# Side-chain replacements in an antibody Fv against an ArsR/SmtB family transcription factor

An arginine on a helix marks this site on an ArsR/SmtB family transcription factor from Micrococcales. Glutamates precede it in the sequence, and a loop of small residues follows it.

Target sequence: MDMPAALFAARSLDSDHDLVPLVAVFNALGHKHRLSILRALLQAAEPLSVPELRVLVSGPATVLEHLKTLKAAGFVEIVGQGRASKWQVVPGSLDRAATLIASDGRQIPETAV

Starting Fv: VH: QVQLVQSGAEVKKPGSSVKVSCKASGGTLRKSLVSWVRQAPGQGLEWMGWITQLTGNRNYAQKFQGRVIITADESSNTAYMELNSLKSEDTAVYYCAKTSVKEEYDDDGYYDEIDVIWGQGTMVTVSS VL: DIVLTQTPLSLPVSLGDQASISCRSSQSLLNSDGNTDLHWYLQKPGQSPKLLIYKVSNRYSGVPDRFSGSGSGTDFTLKISRVEAEDLGVYFCSQEGFSYRITFGAGTKLELK

Backbone model:
């Protein structure tokens, strides 16, 4: 086992710096429609256009704005150009977010380094 | 060409349930939203709910909440609508409608066309 | 839910007449991405509805150019420049972009005088 959360408890949280990435994850994922978009993208296993996502997420007027929010947080990316552009999940982004959440944003202190 | 073929007409007694199927041929329901809409004799169109086939997301009209169950089976390319606790006022033609996007090309490049295809309808008669 | 009010409910015409059907929405249908998911359907006697116009003004494939749609915000119009016998039936407007709940107008019956 790497240096676990027990070593984490041996020191206090760093200031706002340690929490900023964790807050960004919750802000990006803390919306029903953004989670639905991510689910659709993962289940399709191919890039999807905005109109395709509007159909699959049941036509929310704000799909593009949600995609921009997810992109700014590093969860989705554009592929293609112009009106042919489509969206996909950034590989590994959700796994990295899950790891950050599980370590409470405070990095596992000391992984037997 | 995509066609939606619905299951055949049914005669039901009050208090029973009906399950109508909607199978696509000539195309897939995978990236589609399937709506269920009914029309009582001589009346207008009444939306019941929809399902997104790939993701399984569902939404029901308030009137049918608790009585309708809409499901999808990707392997058979089929959507289903089950209506429980039937009453005589549930006598209607029940339609499925597929909404999908179709990519098109014009002078400005590619754009997406919305495509809506309806099934032939299924008459459900509830004896009073 | 969004209410769509169609006028008139019955429209008697002679063949060759121009026909105009109104659909008014209880709130704006303009989405934040600039789309308006207001559609028009024709239901001929004994048939299922068929798409005529999507997103206010776009004719569906195979729809004759005598059909045109217009409008914005809350007020929408379907026009038929010269009514033919095959145009008789009931016309419905629908909206699919707000609240993820589809609503229909009550229908306008286009019929011979």
């Amino acid at each position: 086992m790497d240096m676990p959360a027990a070593l984490f408890a041996a020191r206090s949280l760093d200031s706002d710096h340690d929490l900023v990435p964790l807050v960004a994850v919750f802000n990006a994922l803390g919306h029903k429609h953004r989670l639905s978009i991510l689910r659709a993208l993962l289940q399709a296993a191919e890039p999807l256009s905005v109109p395709e996502l509007r159909v699959l997420v049941s036509g929310p007027a704000t799909v593009l704005e949600h995609l921009k929010t997810l992109k700014a947080a590093g969860f989705v990316e554009i592929v293609g150009q112009g009106r042919a552009s489509k969206w996909q999940v950034v590989p590994g982004s959700l796994d990295r977010a899950a790891t950050l959440i599980a370590s409470d944003g405070r990095q596992i202190p000391e992984t037997a380094v | 060409q995509v066609q939606l073929v619905q299951s055949g007409a049914e005669v039901k007694k009050p208090g029973s349930s009906v399950k109508v199927s909607c199978k696509a041929s000539g195309g897939t329901l995978r990236k589609s939203l399937v709506s269920w809409v009914r029309q009582a004799p001589g009346q207008g169109l009444e939306w019941m709910g929809w399902i997104t086939q790939l993701t399984g997301n569902r939404n029901y009209a308030q009137k049918f909440q608790g009585r309708v169950i809409i499901t999808a089976d990707e392997s058979s390319n089929t959507a289903y609508m089950e209506l429980n606790s039937l009453k005589s006022e549930d006598t209607a033609v029940y339609y499925c409608a597929k909404t999908s996007v179709k990519e098109e090309y014009d002078d400005d490049g590619y754009y997406d066309e919305i495509d809506v295809i309806w099934g032939q309808g299924t008459m459900v008669t509830v004896s009073s | 839910d969004i209410v769509l009010t169609q006028t008139p409910l019955s429209l008697p015409v002679s063949l060759g007449d121009q026909a105009s059907i109104s659909c008014r929405s209880s709130q704006s249908l303009l989405n934040s991405d600039g789309n308006t998911d207001l559609h028009w359907y024709l239901q001929k006697p004994g048939q299922s509805p068929k798409l005529l116009i999507y997103k206010v003004s776009n004719r569906y494939s195979g729809v004759p150019d005598r059909f045109s749609g217009s409008g914005s915000g809350t007020d929408f119009t379907l026009k038929i420049s010269r009514v033919e016998a095959e145009d008789l039936g009931v016309y419905f407007c629908s909206q699919e972009g707000f609240s993820y709940r589809i609503t229909f107008g009550a229908g306008t019956k286009l019929e011979l005088k």

None of these binders has been made or assayed, and all structures and binding effects are predictions. Binder residues are labelled VH or VL and numbered sequentially along each chain, not by an antibody scheme. Unlabelled residues belong to the target. Each variant is built on the incumbent, the best design so far.

## Variant 1

This variant has alanine in place of VH Leu54, arginine in place of VH Thr55, isoleucine in place of VH Ser100 and methionine in place of VL Tyr100. In CDR-H2, the leucine rests on Gln43, Ala44 and Leu56, while the threonine meets Ala40 and hydrogen-bonds to the Leu56 backbone. The serine grazes Val55. The tyrosine hydrogen-bonds to His33 and covers Ser58 through Pro60.

Relative to the starting design, predicted affinity is greatly lowered. No reliable pose emerges, though shrinking the leucine plausibly sacrifices hydrophobic packing.

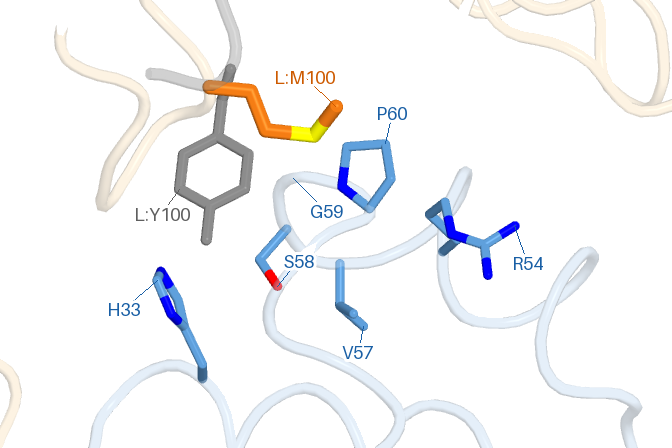
Methionine (orange) in place of VL Tyr100 (gray), with target residues including His33, Ser58, Gly59 and Pro60 in blue. Here and below, any dashes link polar atoms that lie close in one sampled model; the discussion ignores those that don't recur across predictions.

## Variant 2

Aspartate stands in place of VH Ser32, VH Asn57 and VH Thr99, and threonine in place of VL Ser32. The original contacts are faint: the VH residues lie near Val55 or Leu56, the asparagine also near Ser36 and Arg39, and the VL serine near Ala61 and Thr62.

As long as this set is included, the binder is expected to fall far short of the incumbent. It cannot be placed with confidence, perhaps because carboxylates are costly to bury beside valine and leucine.

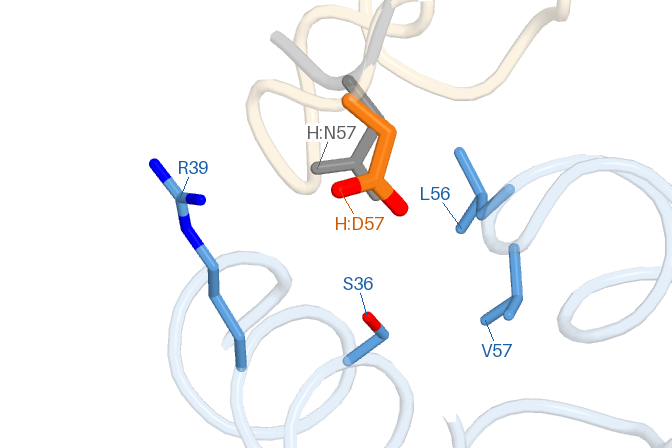
Aspartate in place of VH Asn57, overlaid on the earlier pose, with target Ser36, Arg39 and Leu56.

## Variant 3

CDR-L3 receives threonine in place of VL Glu96, which has no stable target contact, and asparagine in place of VL Tyr100, which engages His33 and Ser58 through Pro60.

If these replacements are made, the Fv is predicted to bind better, and it becomes the incumbent. The threonine still makes no stable contact, the asparagine only brushes Ser58 and Gly59, and VH Lys31 leaves Leu48. The contacts do not explain the gain.

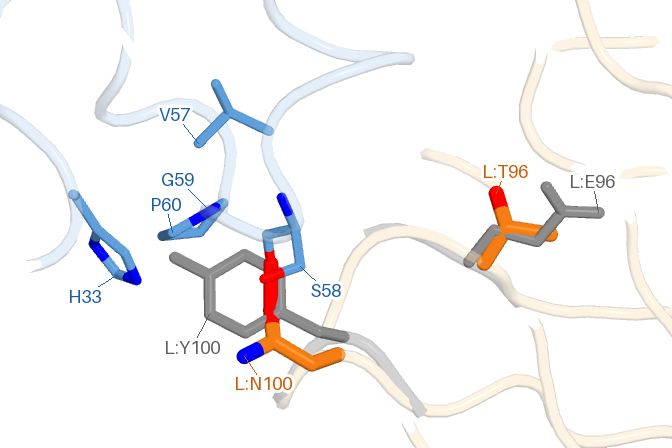
Asparagine in place of VL Tyr100 and threonine in place of VL Glu96, with target His33, Ser58 and Gly59.

## Variant 4

Consider threonine in place of VH Asn57, leucine in place of VH Tyr111, serine in place of VL Asp33 and phenylalanine in place of VL Lys55. In the incumbent, the asparagine hydrogen-bonds to Arg39 and the tyrosine skims Arg83. The CDR-L1 aspartate touches Ala61 and forms a salt bridge with Arg54, which also lies near the like-charged lysine.

Modelled affinity drops sharply. The serine keeps only Ala61, the threonine grazes Arg39, and the leucine and phenylalanine find no lasting partner. VH Asp112 picks up Arg54 and VH Lys31 regains Leu48, but VH Glu103 loses Lys86 and VH Tyr110 loosens from Arg83 and Ala84. Removing the CDR-L1 salt bridge may contribute to the drop.

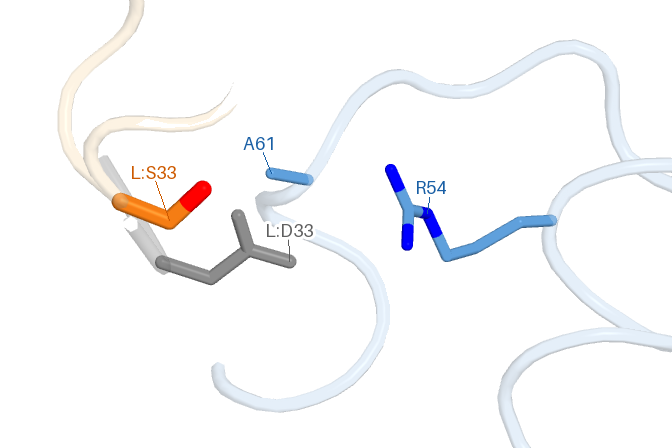
Serine in place of VL Asp33, with target Arg54 and Ala61.

## Variant 5

The replacements are methionine in place of VH Leu54, leucine in place of VH Thr99, aspartate in place of VH Tyr110 and glycine in place of VL Asn31. The old leucine covers Gln43, Ala44 and Leu56, and the threonine grazes Val55. The tyrosine lies against Arg83 and Ala84, with a backbone hydrogen bond to the former, and the asparagine meets Ala61.

With these included, the binder is predicted to underperform the incumbent. Methionine adds Ala40 and the new leucine still grazes Val55, but the aspartate disengages and glycine scarcely reaches Ala61. The lost packing may outweigh the gain.

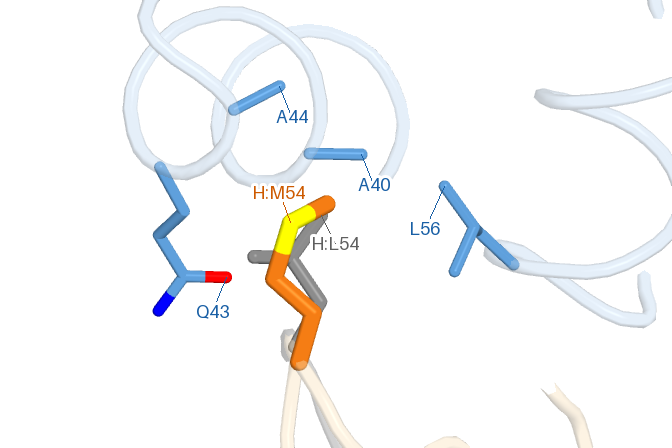
Methionine in place of VH Leu54, with target Ala40, Gln43, Ala44 and Leu56.

## Variant 6

Isoleucine stands in place of VH Tyr111, which skims Arg83, and aspartate in place of VL Asn31, which rests on Ala61.

If both replacements are made, the Fv is expected to bind about equally well, so the incumbent stays. Isoleucine makes no stable contact, and the aspartate keeps Ala61. VL Asp33 gains a hydrogen bond to the Leu64 backbone and VH Leu33 meets Ser58, while VH Tyr110 loses its bond to Arg83. These shifts may cancel.

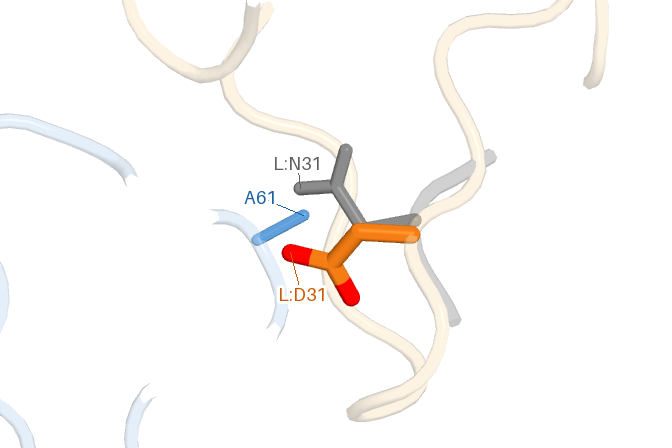
Aspartate in place of VL Asn31, with target Ala61.

## Variant 7

Consider tyrosine in place of VH Asp112, which sits against Pro51, and arginine in place of VL Asn100, which brushes Ser58 and Gly59.

Predicted affinity is essentially unchanged, and neither replacement is kept. Tyrosine retains Pro51 and arginine settles on Ser58, suggesting that the Pro51 contact does not need an acidic side chain.

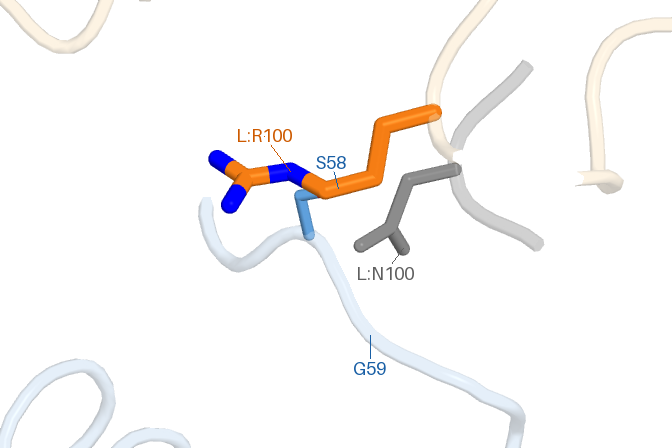
Arginine in place of VL Asn100, with target Ser58 and Gly59.

## Variant 8

This variant has histidine in place of VH Arg30, threonine in place of VH Lys31, glycine in place of VL Ser32 and threonine in place of VL Asn100. In CDR-H1, the arginine pairs with Glu46 and hydrogen-bonds to the Gln43 and Ala44 backbones, while the lysine bridges Glu46 and Glu52. The VL residues touch the target only lightly.

As long as these are present, the binder is predicted to trail the incumbent by a wide margin. No dependable pose results. Removing positive charge opposite the glutamates is a likely cause.

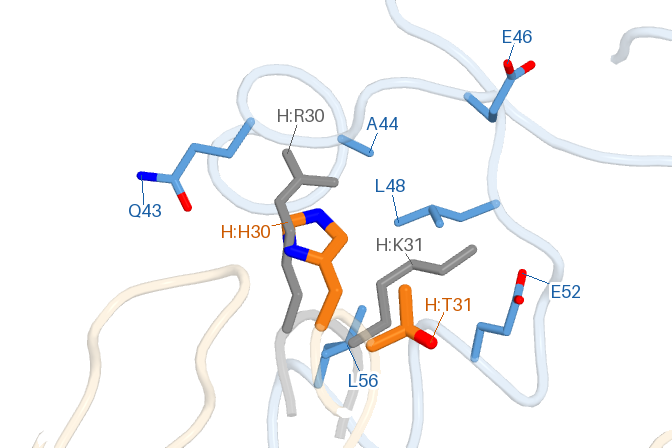
Histidine in place of VH Arg30 and threonine in place of VH Lys31, with target Gln43, Ala44, Glu46 and Glu52.

## Variant 9

Arginine stands in place of VH Lys31, phenylalanine in place of VL Asp33, tryptophan in place of VL Asn35 and leucine in place of VL Asn100. The lysine pairs with Glu46 and Glu52, and the aspartate with Arg54. VL Asn35 grazes Arg54, and VL Asn100 brushes Ser58 and Gly59.

If these replacements are made, computed binding is far worse. The pose is uncertain, but the aromatic rings may crowd Arg54 while depriving it of an acidic partner.

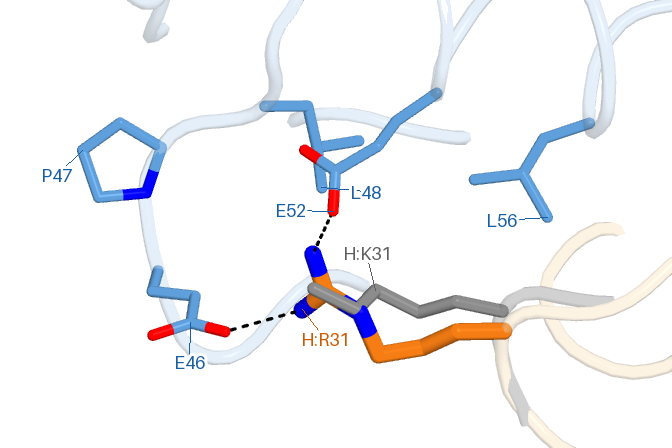
Arginine in place of VH Lys31, with target Glu46, Leu48 and Glu52.

## Variant 10

Consider tyrosine in place of VH Asp108, which skims Arg83, and asparagine in place of VL Asp33, which pairs with Arg54 and touches Ala61.

Relative to the incumbent, predicted affinity is lowered. The tyrosine stays marginal, VH Tyr110 loses Ala84, and VH Lys31 regains Leu48. Asparagine hydrogen-bonds to the Ala61 backbone but forms no salt bridge. Because it nearly matches aspartate in shape, the missing charge is the probable cost.

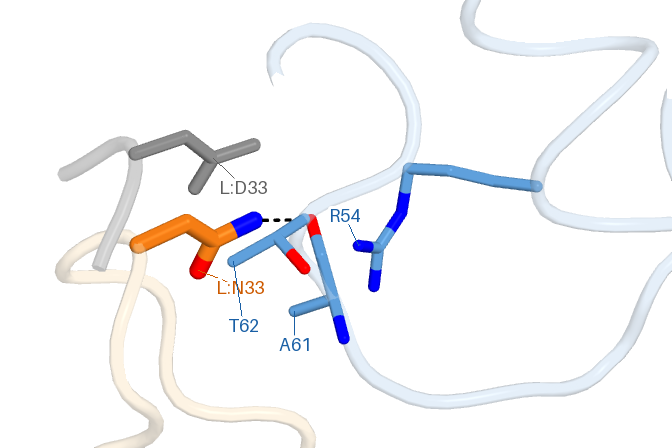
Asparagine in place of VL Asp33, with target Arg54, Ala61 and Thr62.

## Variant 11

Glutamine stands in place of both VH Trp50 and VH Tyr110, phenylalanine in place of VH Thr99, and methionine in place of VL Asp33. The tryptophan covers Ser58, the tyrosine lies on Arg83 and Ala84, the threonine grazes Val55, and the aspartate pairs with Arg54.

With this set included, the binder is expected to underperform the incumbent badly. No trustworthy pose is found, possibly because aromatic packing and a salt bridge are removed together.

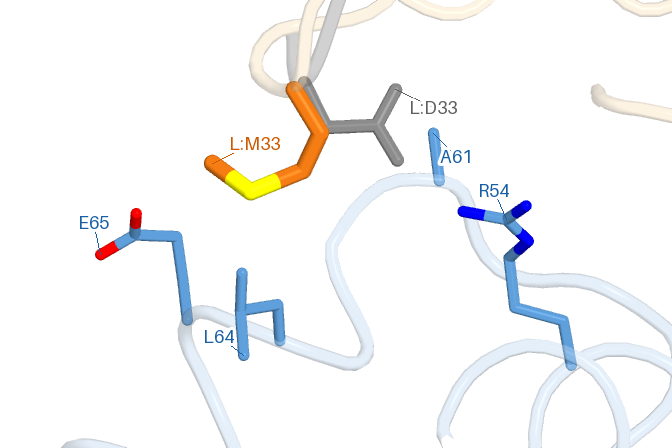
Methionine in place of VL Asp33, with target Arg54, Ala61, Leu64 and Glu65.

## Variant 12

The replacements are leucine in place of VH Tyr110, proline in place of VH Asp112, aspartate in place of VL Asn31 and glycine in place of VL Asn100. In CDR-H3, the tyrosine engages Arg83 and Ala84, and the old aspartate meets Pro51. VL Asn31 rests on Ala61, and VL Asn100 brushes Ser58 and Gly59.

If these are made, the Fv is predicted to bind better, and all are carried forward. VL Asp31 keeps Ala61 and joins VL Asp33 in pairing with Arg54. VL Asp33 also gains Thr62 and hydrogen bonds to the Val63 and Leu64 backbones. Proline retains Pro51, leucine and glycine make only glancing contact, and VH Glu103 loses Lys86.

A firmer CDR-L1 grip is the likely benefit, since exposed backbone amides at the start of a helix suit a carboxylate. VL Asp31 brings no net gain in variant 6, however, so its effect appears to depend on the accompanying replacements.

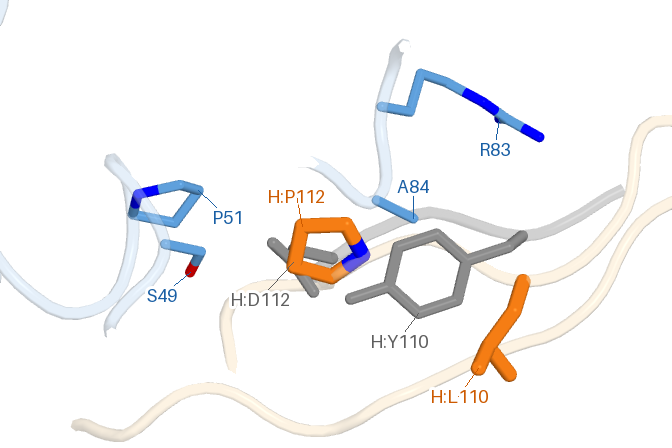
Proline in place of VH Asp112 and leucine in place of VH Tyr110, with target Pro51, Arg83 and Ala84.

## Variant 13

Consider threonine in place of both VH Trp50, which covers Ser58, and VL Phe98, which lies on Ala61.

Modelled affinity falls far below the incumbent's. The threonines only skim the Ser58 to Ala61 loop, although CDR-H2 gains contacts with Arg39, Ala40 and Leu56. Such small target residues probably need large binder side chains to reach them, but the two rings' contributions cannot be separated.

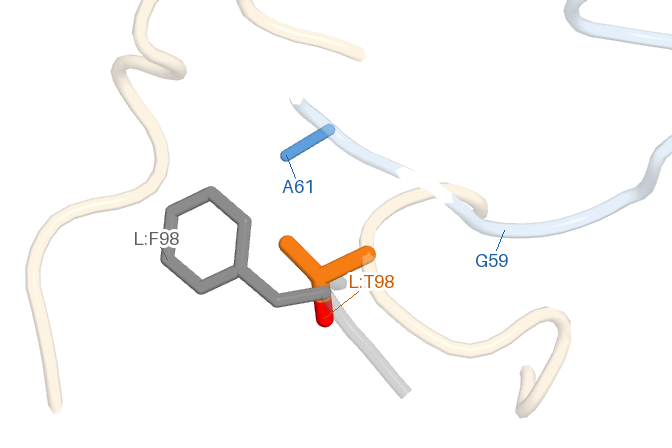
Threonine in place of VL Phe98, with target Gly59 and Ala61.

## Variant 14

Alanine stands in place of VH Ser32, which grazes Val55 and Leu56, and valine in place of VL Asp33, which engages Arg54 and Thr62 through Leu64.

As long as both are included, the binder is predicted to underperform the incumbent. Alanine keeps the serine's faint contacts. Valine merely brushes Ala61, and VL Asn35 slips off Arg54. The loss most likely reflects valine's inability to supply the carboxylate's salt bridge and hydrogen bonds.

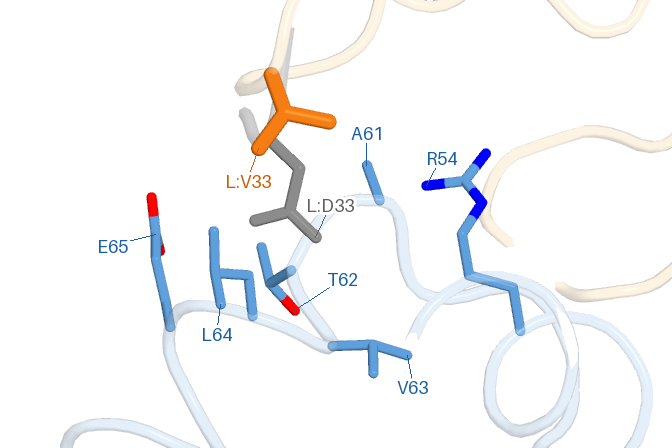
Valine in place of VL Asp33, with target Arg54 and Ala61 through Glu65.

## The final design and what the predictions favor

The best design is variant 12: VH: QVQLVQSGAEVKKPGSSVKVSCKASGGTLRKSLVSWVRQAPGQGLEWMGWITQLTGNRNYAQKFQGRVIITADESSNTAYMELNSLKSEDTAVYYCAKTSVKEEYDDDGLYPEIDVIWGQGTMVTVSS VL: DIVLTQTPLSLPVSLGDQASISCRSSQSLLDSDGNTDLHWYLQKPGQSPKLLIYKVSNRYSGVPDRFSGSGSGTDFTLKISRVEAEDLGVYFCSQTGFSGRITFGAGTKLELK

It carries VL Thr96 from variant 3, together with VH Leu110, VH Pro112, VL Asp31 and VL Gly100. It is predicted to bind far better than the starting Fv, with moderate confidence in the modelled interface.

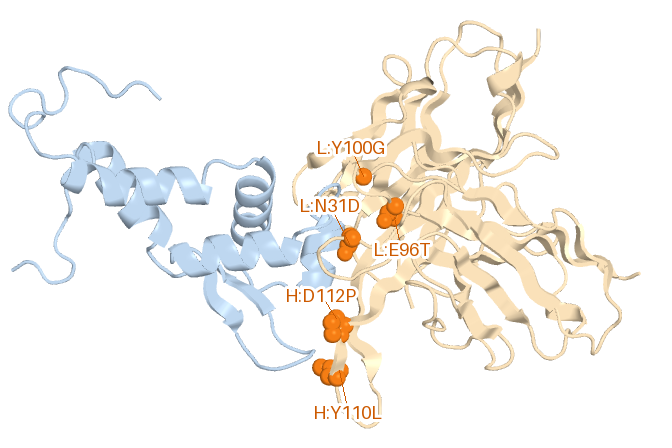
The final complex, with the target pale blue, the binder pale orange and side chains that differ from the start as orange spheres.

The predictions favor matched charges: aspartates at VL 31 and VL 33 facing Arg54, and basic side chains at VH 30 and VH 31 facing the Glu46 and Glu52 patch. They also favor nonpolar packing, with VH Leu54 on Ala44 and Leu56, VH Val101 and VH Pro112 on Pro51, and aromatic VH Trp50 and VL Phe98 on Ser58 and Ala61. VH Asp106 and VH Tyr111 engage Arg83, whereas the tyrosines at VL 100 and VH 110 and the salt bridge to Lys86 appear dispensable.

Since no replacement is tried alone, each preference is an inference. On that basis, the predictions argue against adding acids beside Val55 and Leu56, stripping positive charge from CDR-H1, or shrinking VH Trp50 and VL Phe98. Most consistently, they disfavor replacing VL Asp33, as every variant lacking it is predicted to bind worse.